# Side-chain replacements in a nanobody against EutQ

Target, ethanolamine utilization protein EutQ: MTGVTVTKPSYSAAEDRDFGPAKIEHRTAGTALSKLGTYFMVFQEDFYSDPWQLQYEESIFVIKGQLRIREGDKVTVGDPGDLVVLPKGVIVEYGGDIGTEVVLSITPVNWRDEI

Starting nanobody, numbered sequentially along the chain: QVQLQESGGGLVQAGGSLRLSCTVSGRSLGPYIDGWFRQAAGKGREFVAAMESPFGGTYHTDSVKGRFTISKDSAKNTMYLQMNSLKPEDTAVYYCAHKDGDALDFEPGEFANWGQGTQVTVSS

Co-folded model of the target and the binder:
Amino acid sequence: MTGVTVTKPSYSAAEDRDFGPAKIEHRTAGTALSKLGTYFMVFQEDFYSDPWQLQYEESIFVIKGQLRIREGDKVTVGDPGDLVVLPKGVIVEYGGDIGTEVVLSITPVNWRDEI
Amino acid sequence: QVQLQESGGGLVQAGGSLRLSCTVSGRSLGPYIDGWFRQAAGKGREFVAAMESPFGGTYHTDSVKGRFTISKDSAKNTMYLQMNSLKPEDTAVYYCAHKDGDALDFEPGEFANWGQGTQVTVSS
Repeated sequence: MTGVTVTKPSYSAAEDRDFGPAKIEHRTAGTALSKLGTYFMVFQEDFYSDPWQLQYEESIFVIKGQLRIREGDKVTVGDPGDLVVLPKGVIVEYGGDIGTEVVLSITPVNWRDEI
Repeated sequence: QVQLQESGGGLVQAGGSLRLSCTVSGRSLGPYIDGWFRQAAGKGREFVAAMESPFGGTYHTDSVKGRFTISKDSAKNTMYLQMNSLKPEDTAVYYCAHKDGDALDFEPGEFANWGQGTQVTVSS
């Protein structure tokens, strides 16, 4: 019931988009973690997301490709091996080259339940 | 407040194409879902397609996959529904709609803001 566990990539049909600029999977969903959420994301198009104001603290490790985080006119670049850190409250657009893969962690993972 | 206005409806022959537009204003900064619904005469509103923010994922009901494509132009605050290979059963009033949040539940009751609708009629 408790202890060290392993989660595997699934990208289940119930969670997959028909078309989307990015695939994202909550890789710690259903685990015993209550505060930390870890997601894997693959960029399928060369795009920037809509502006998003973070409701959590976030770190993003770049596995491959190039991550680009845009704040207005400023762009912060993450190359493979880099860790990009995003404080709660920043307004950003997420971008990356096609094929870019990242792992990102947020806290708190239940931010949607917070008032 | 979120306001939505559809355009682009009309009469088209079966096999034809039509592009609907929905201009959206007043969105907050946060996750949201914009979508297209349709209502045939004597029936309830049914989900057609949706697009989520901020990552732009799209969703289409099975009967329109491969024929309809949702897209957007963020600079114009406009969402589109490209409808190809139209069939008489696609005849309906088409609505665009908006909800705050990122829950992937596309029941019409989950959407708080609606346009006035645009008629699409597909003749045989």

All structures and outcomes here were computed, and none was measured experimentally.

## Round 1: A to G at position 103

This CDR3 replacement left the modelled interface essentially unchanged. Neither alanine nor glycine made lasting contact with EutQ, and the starting sequence remained the best design so far.

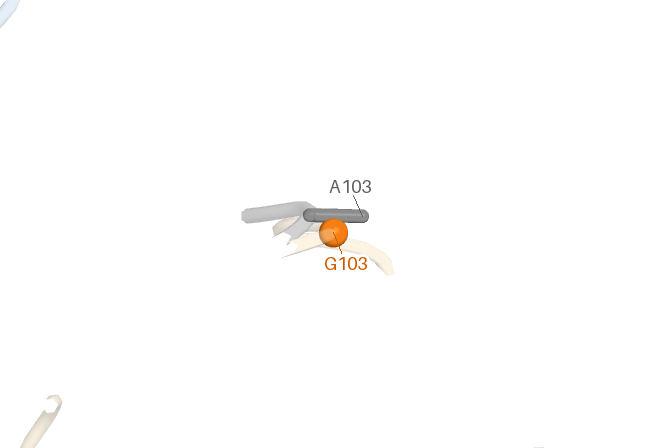
A to G at position 103, with no target residue near enough to draw; close-ups show old side chains gray, new ones orange and target residues blue. Throughout, dashed lines are the polar contacts of just the one model drawn; the text follows the consensus of the predictions, so the two can differ.

## Round 2: T to F at position 58, D to Q at position 102

The modelled interface deteriorated, and the nanobody could not be placed reliably. In CDR2, T58 had hydrogen-bonded to the backbone of target D18 and F19; in CDR3, D102 had formed a salt bridge with target R112. Either replacement could have been responsible.

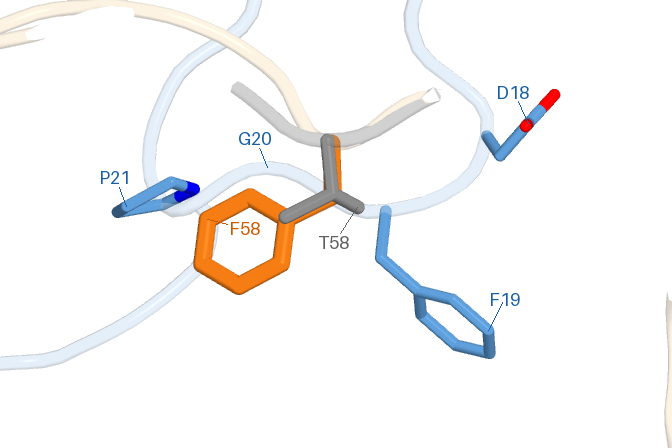
T to F at position 58, overlaid on the earlier pose, with target D18, F19, G20 and P21.

## Round 3: P to E at position 31, S to L at position 53

With this pair the modelled interface deteriorated, leaving the pose uncertain. CDR1's P31 had rested against target W52, and CDR2's S53 had hydrogen-bonded to target D50. Charge beside an aromatic ring and a missing hydroxyl were both plausible costs.

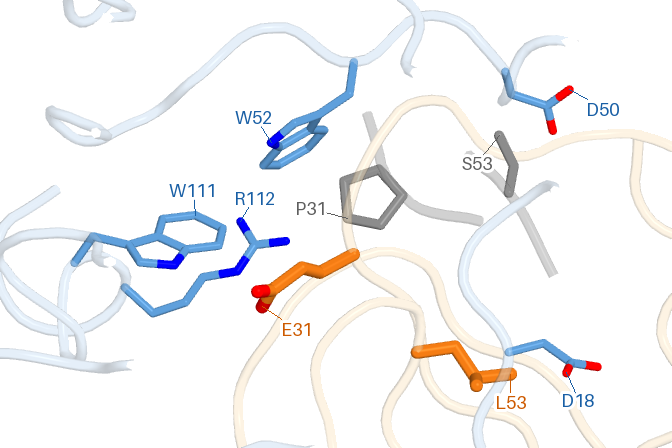
P to E at position 31 and S to L at position 53, with target D18, D50, W52, W111 and R112.

## Round 4: T to H at position 58, D to Y at position 102

These replacements made the modelled interface deteriorate, with no dependable pose. As in round 2, a ring replaced the small threonine beside the target's backbone while R112 lost its acidic partner, so the effects remained entangled.

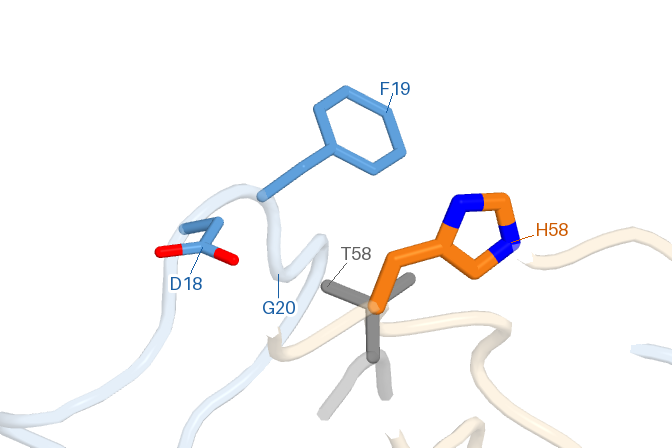
T to H at position 58, with target D18, F19 and G20.

## Round 5: G to L at position 30

The modelled interface improved greatly. This CDR1 glycine had only grazed target W52, whereas leucine packed against target Q55, probably covering surface that glycine had left exposed. The variant became the best design so far, and L30 was carried forward.

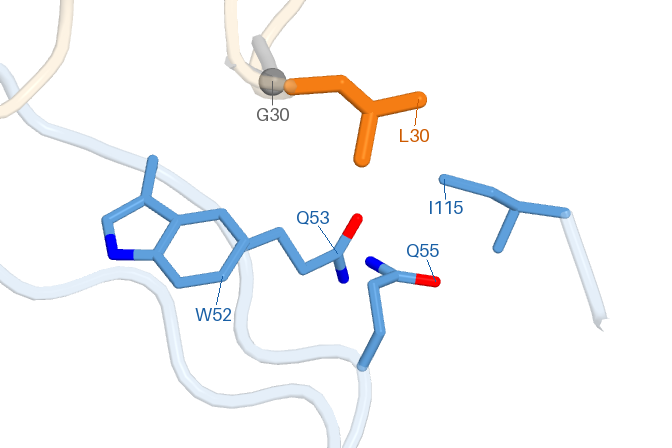
G to L at position 30, with target W52, Q53, Q55 and I115.

## Round 6: L to G at position 104

Here the modelled interface deteriorated. Neither residue at this CDR3 position held a steady target contact, and elsewhere binder Y32 gained a hydrogen bond to target D50 and binder D102 packed against target R112. The contacts did not explain the decline.

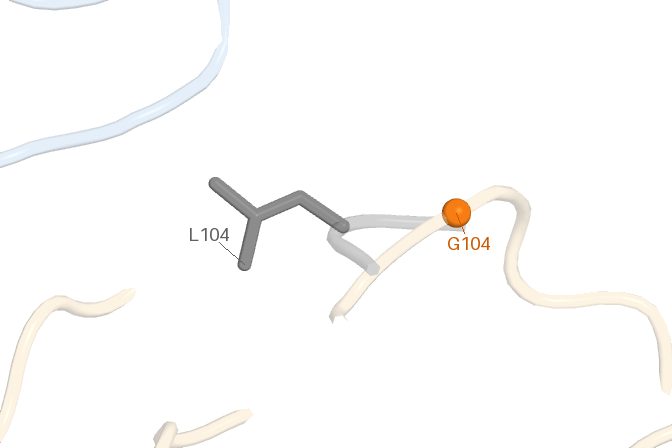
L to G at position 104, with no target residue near enough to draw.

## Round 7: G to D at position 57, Y to F at position 59

This CDR2 pair caused the modelled interface to deteriorate sharply, and no convincing pose emerged. G57 had skimmed the target's loop at R17, F19, G20 and P21, while Y59 had packed against target D16 and R17. Aspartate may have crowded that loop, though the tyrosine's lost hydroxyl could also have mattered.

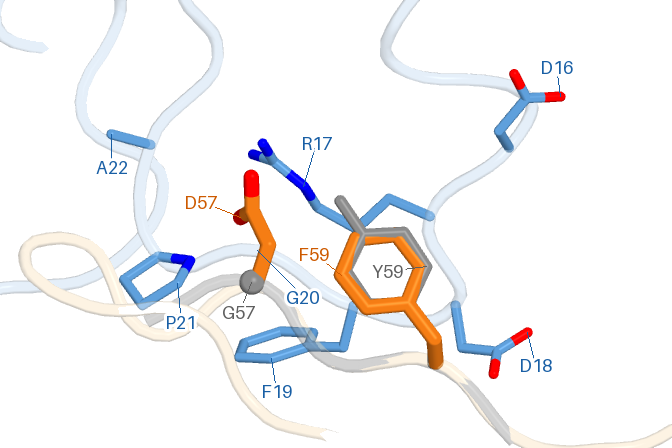
G to D at position 57 and Y to F at position 59, overlaid on the earlier pose, with target D16 through A22.

## Round 8: P to R at position 54, T to I at position 58

The modelled interface deteriorated markedly. Binder P54 had packed against target D50 and W52 and shared a backbone hydrogen bond with D50. Arginine kept only the W52 packing and hydrogen-bonded to target Y56, but brought positive charge near target R112, a likely repulsion.

Binder I58 kept the backbone bond to target D18 but merely packed against F19. Binder S53 also lost its bond to D50, and binder F55 its packing on target S49 and Y94, suggesting a wider disturbance of CDR2.

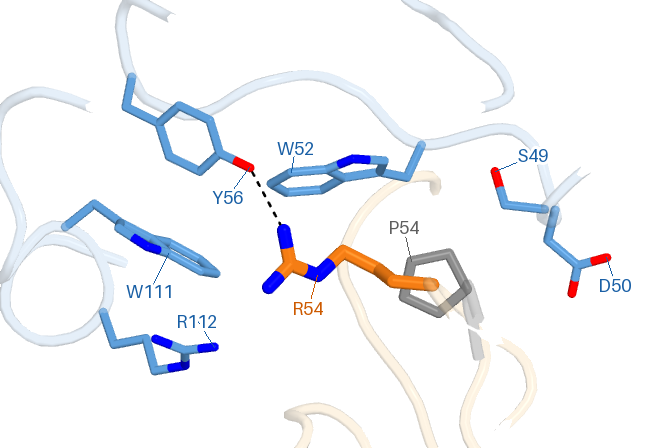
P to R at position 54, with target S49, D50, W52, Y56, W111 and R112.

## Round 9: S to K at position 53

With lysine, the modelled interface deteriorated severely and the binder's placement became uncertain. Serine had hydrogen-bonded to target D50. Although lysine's charge complements aspartate, its long chain probably did not fit there.

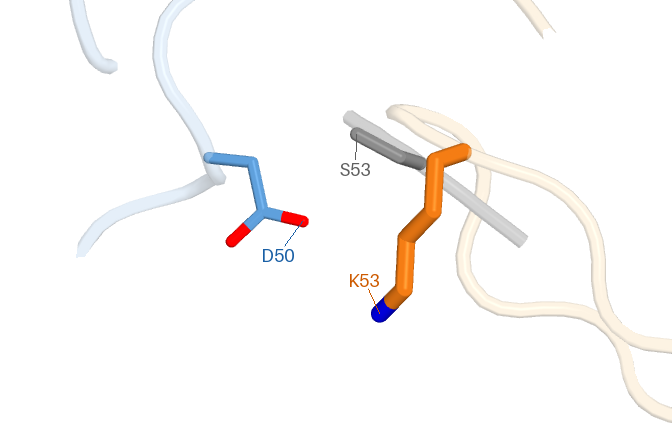
S to K at position 53, with target D50.

## Round 10: E to D at position 52, F to V at position 55

A large deterioration of the modelled interface followed, without a trustworthy pose. In CDR2, E52 had formed a salt bridge with target R17, and F55 had packed against target I24, M41, S49 and Y94. Both replacements were shorter, so either might have fallen short of its partners.

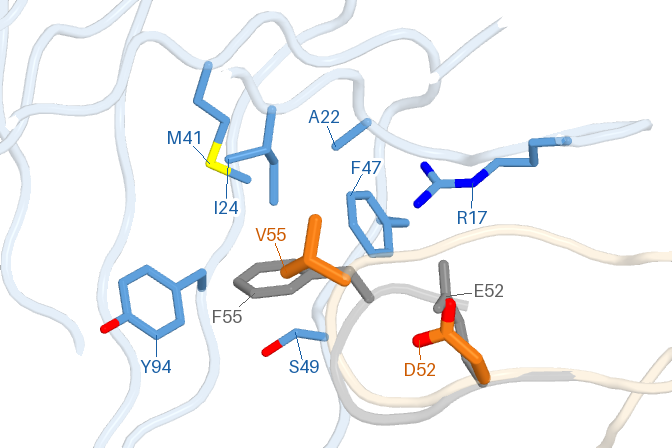
E to D at position 52 and F to V at position 55, overlaid on the earlier pose, with target R17, A22, I24, M41, F47, S49 and Y94.

## Round 11: L to I at position 29

The modelled interface deteriorated sharply, and the pose was unresolved. This CDR1 leucine had packed against target I91 and made a backbone hydrogen bond with target Q53. Isoleucine is similarly hydrophobic but branches closer to the backbone, so shape probably mattered.

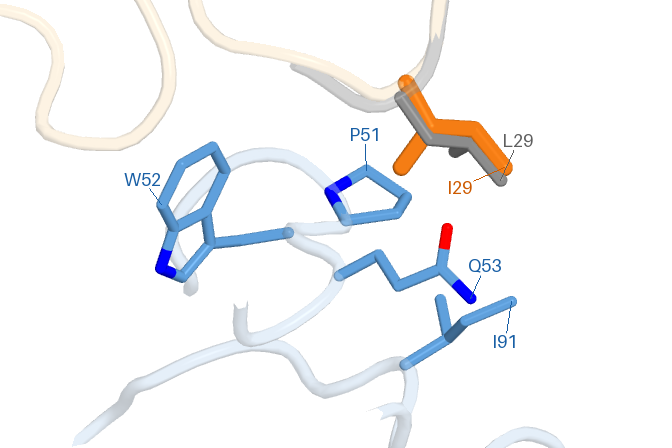
L to I at position 29, with target P51, W52, Q53 and I91.

## Round 12: S to A at position 53

Removing this hydroxyl made the modelled interface deteriorate greatly. Alanine only brushed target D50, and new hydrogen bonds to D50 from binder Y32 and S74 did not compensate. Binder T58 and H60 also lost bonds to target F19 and D18, respectively. Together with the lysine result, this suggested a need for a small hydrogen-bond donor.

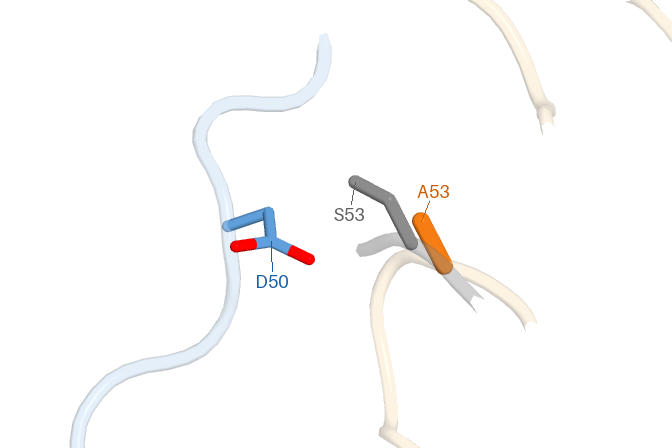
S to A at position 53, with target D50.

## Round 13: D to T at position 102

The modelled interface deteriorated substantially. Threonine packed against target R112 but could not reproduce the salt bridge, and a new bond from binder S74 to target D50 did not offset this. The charge probably mattered, as it may have in rounds 2 and 4.

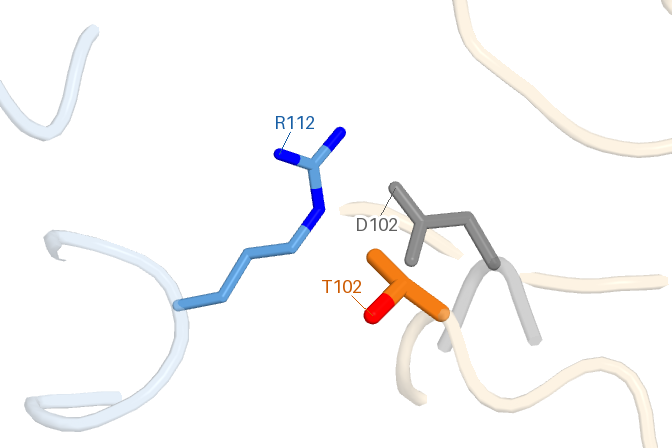
D to T at position 102, with target R112.

## Round 14: G to Q at position 57

Glutamine brought a steep deterioration of the modelled interface. It packed against target R17 and F19, which glycine had only skimmed, but binder S53, T58 and H60 lost hydrogen bonds to target D50, F19 and D18, respectively. Despite gains at binder L29 and Y32, the added bulk seemed to unsettle CDR2, consistent with round 7.

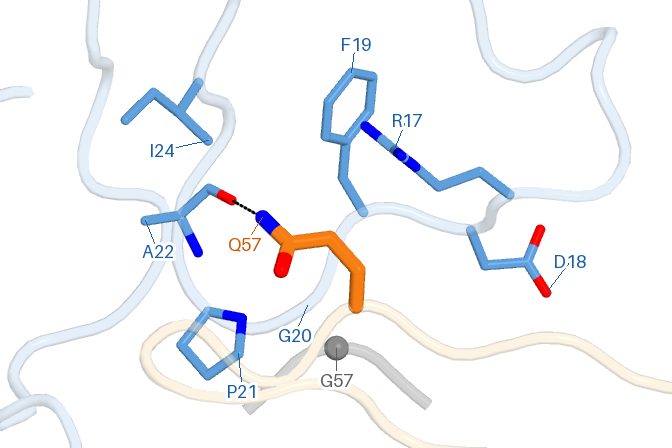
G to Q at position 57, with target R17 through A22 and I24.

## Round 15: L to T at position 29

The modelled interface deteriorated heavily, with no reliable placement. Threonine branches early like isoleucine and is also smaller and polar, so it probably could not mimic leucine against target I91 and Q53.

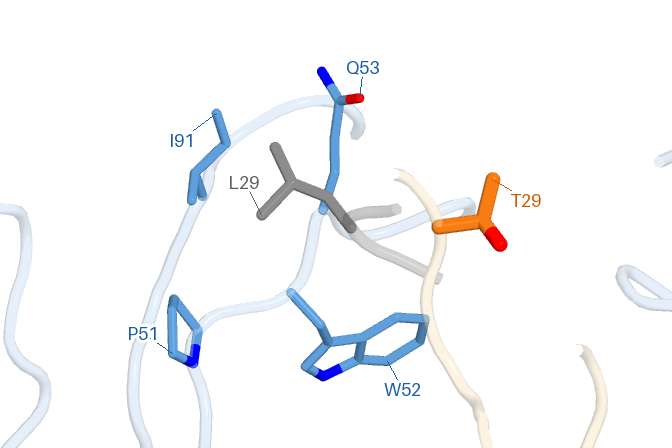
L to T at position 29, overlaid on the earlier pose, with target P51, W52, Q53 and I91.

## Round 16: L to N at position 30

With asparagine, the modelled interface deteriorated greatly and the pose became doubtful. Leucine had packed against target Q55. Asparagine is roughly similar in shape but polar, suggesting that leucine's advantage came from its nonpolar surface.

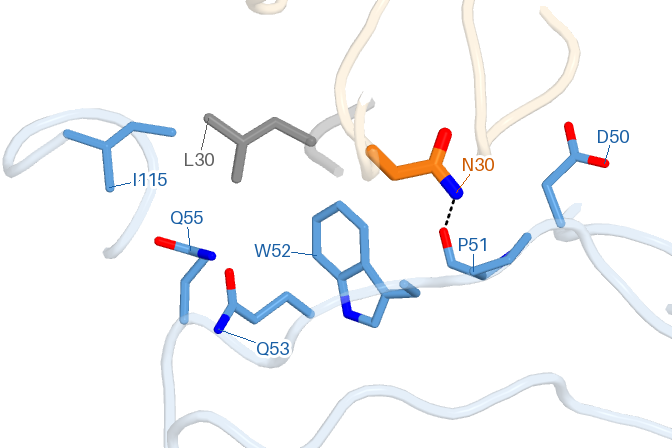
L to N at position 30, with target D50 through Q53, Q55 and I115.

## Round 17: G to R at position 56, E to S at position 107

The modelled interface improved. In CDR2, G56 had lightly touched target F19 and P21, whereas arginine formed a salt bridge with target D50. Neither residue at position 107, in CDR3, made steady contact.

The salt bridge was a plausible cause, but neither replacement was tried alone. The gain came even though binder T58 and H60 lost their bonds to target F19 and D18, so those bonds appeared dispensable. Both replacements were carried into the new best design so far.

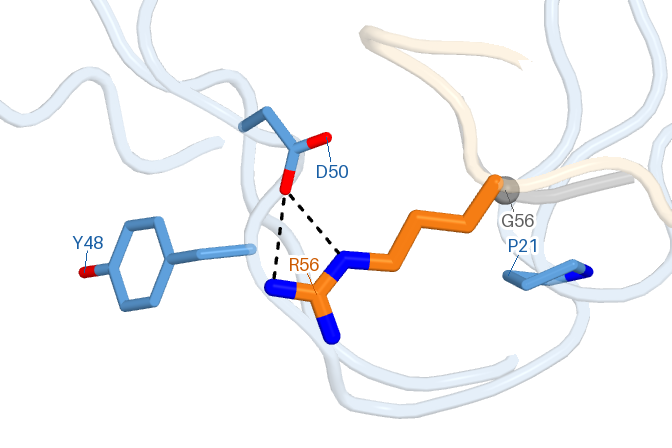
G to R at position 56, with target P21, Y48 and D50.

## Round 18: L to A at position 29, F to R at position 55

The modelled interface deteriorated severely, and no credible pose remained. Binder L29 had packed against target I91, and binder F55 against target F19, I24, M41, S49 and Y94. Alanine removed nonpolar bulk, while arginine put charge into a largely hydrophobic site; either could have been damaging.

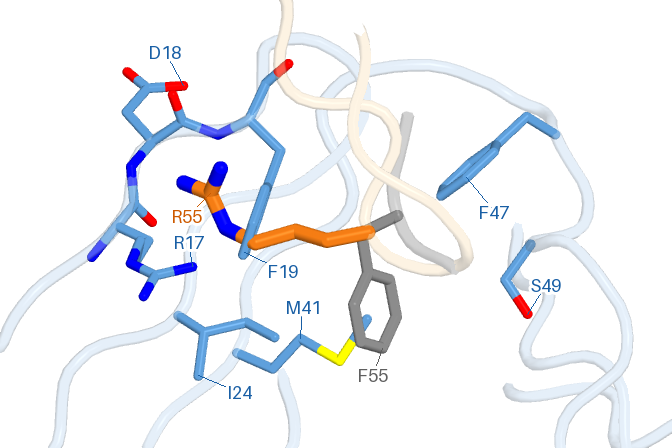
F to R at position 55, overlaid on the earlier pose, with target R17, D18, F19, I24, M41, F47 and S49.

## The final design and what EutQ wants

The best design overall came from round 17 and carried G to L at position 30, G to R at position 56 and E to S at position 107. Its modelled interface was greatly improved over the start and was predicted with confidence.

Final sequence: QVQLQESGGGLVQAGGSLRLSCTVSGRSLLPYIDGWFRQAAGKGREFVAAMESPFRGTYHTDSVKGRFTISKDSAKNTMYLQMNSLKPEDTAVYYCAHKDGDALDFSPGEFANWGQGTQVTVSS

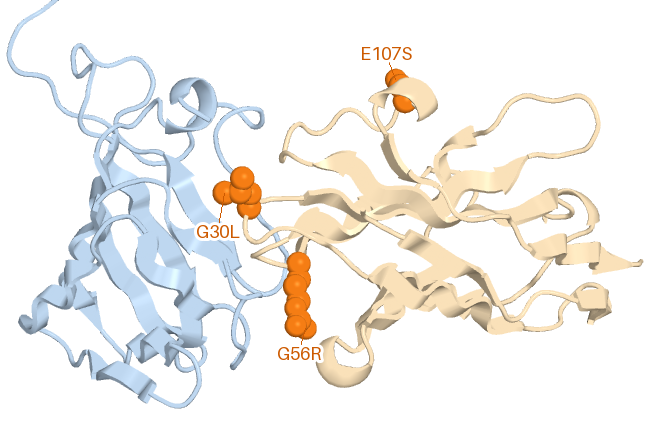
The final complex, with the target pale blue, the binder pale orange and side chains differing from the start as orange spheres.

In CDR1, the predictions favored leucine at position 29 against target I91 and at position 30 against target Q55, alongside P31 on target W52 and W111. In CDR2, they favored surrounding target D50 with the small hydroxyl of S53, the backbone of P54 and the positive charge of R56, joined by framework K72. The binder's aromatic F55 covered the patch around target I24, M41 and Y94, while its acidic E52 and D102 paired with target R17 and R112. Support for P31, E52, P54, F55 and R56 came only from contacts and paired replacements, and K72 was never varied.

The predictions argued against early branching at binder position 29, a polar side chain at 30, bulk or a missing hydroxyl at 53, added bulk at 57, a neutral residue at 102 and, more tentatively, positive charge near target R112.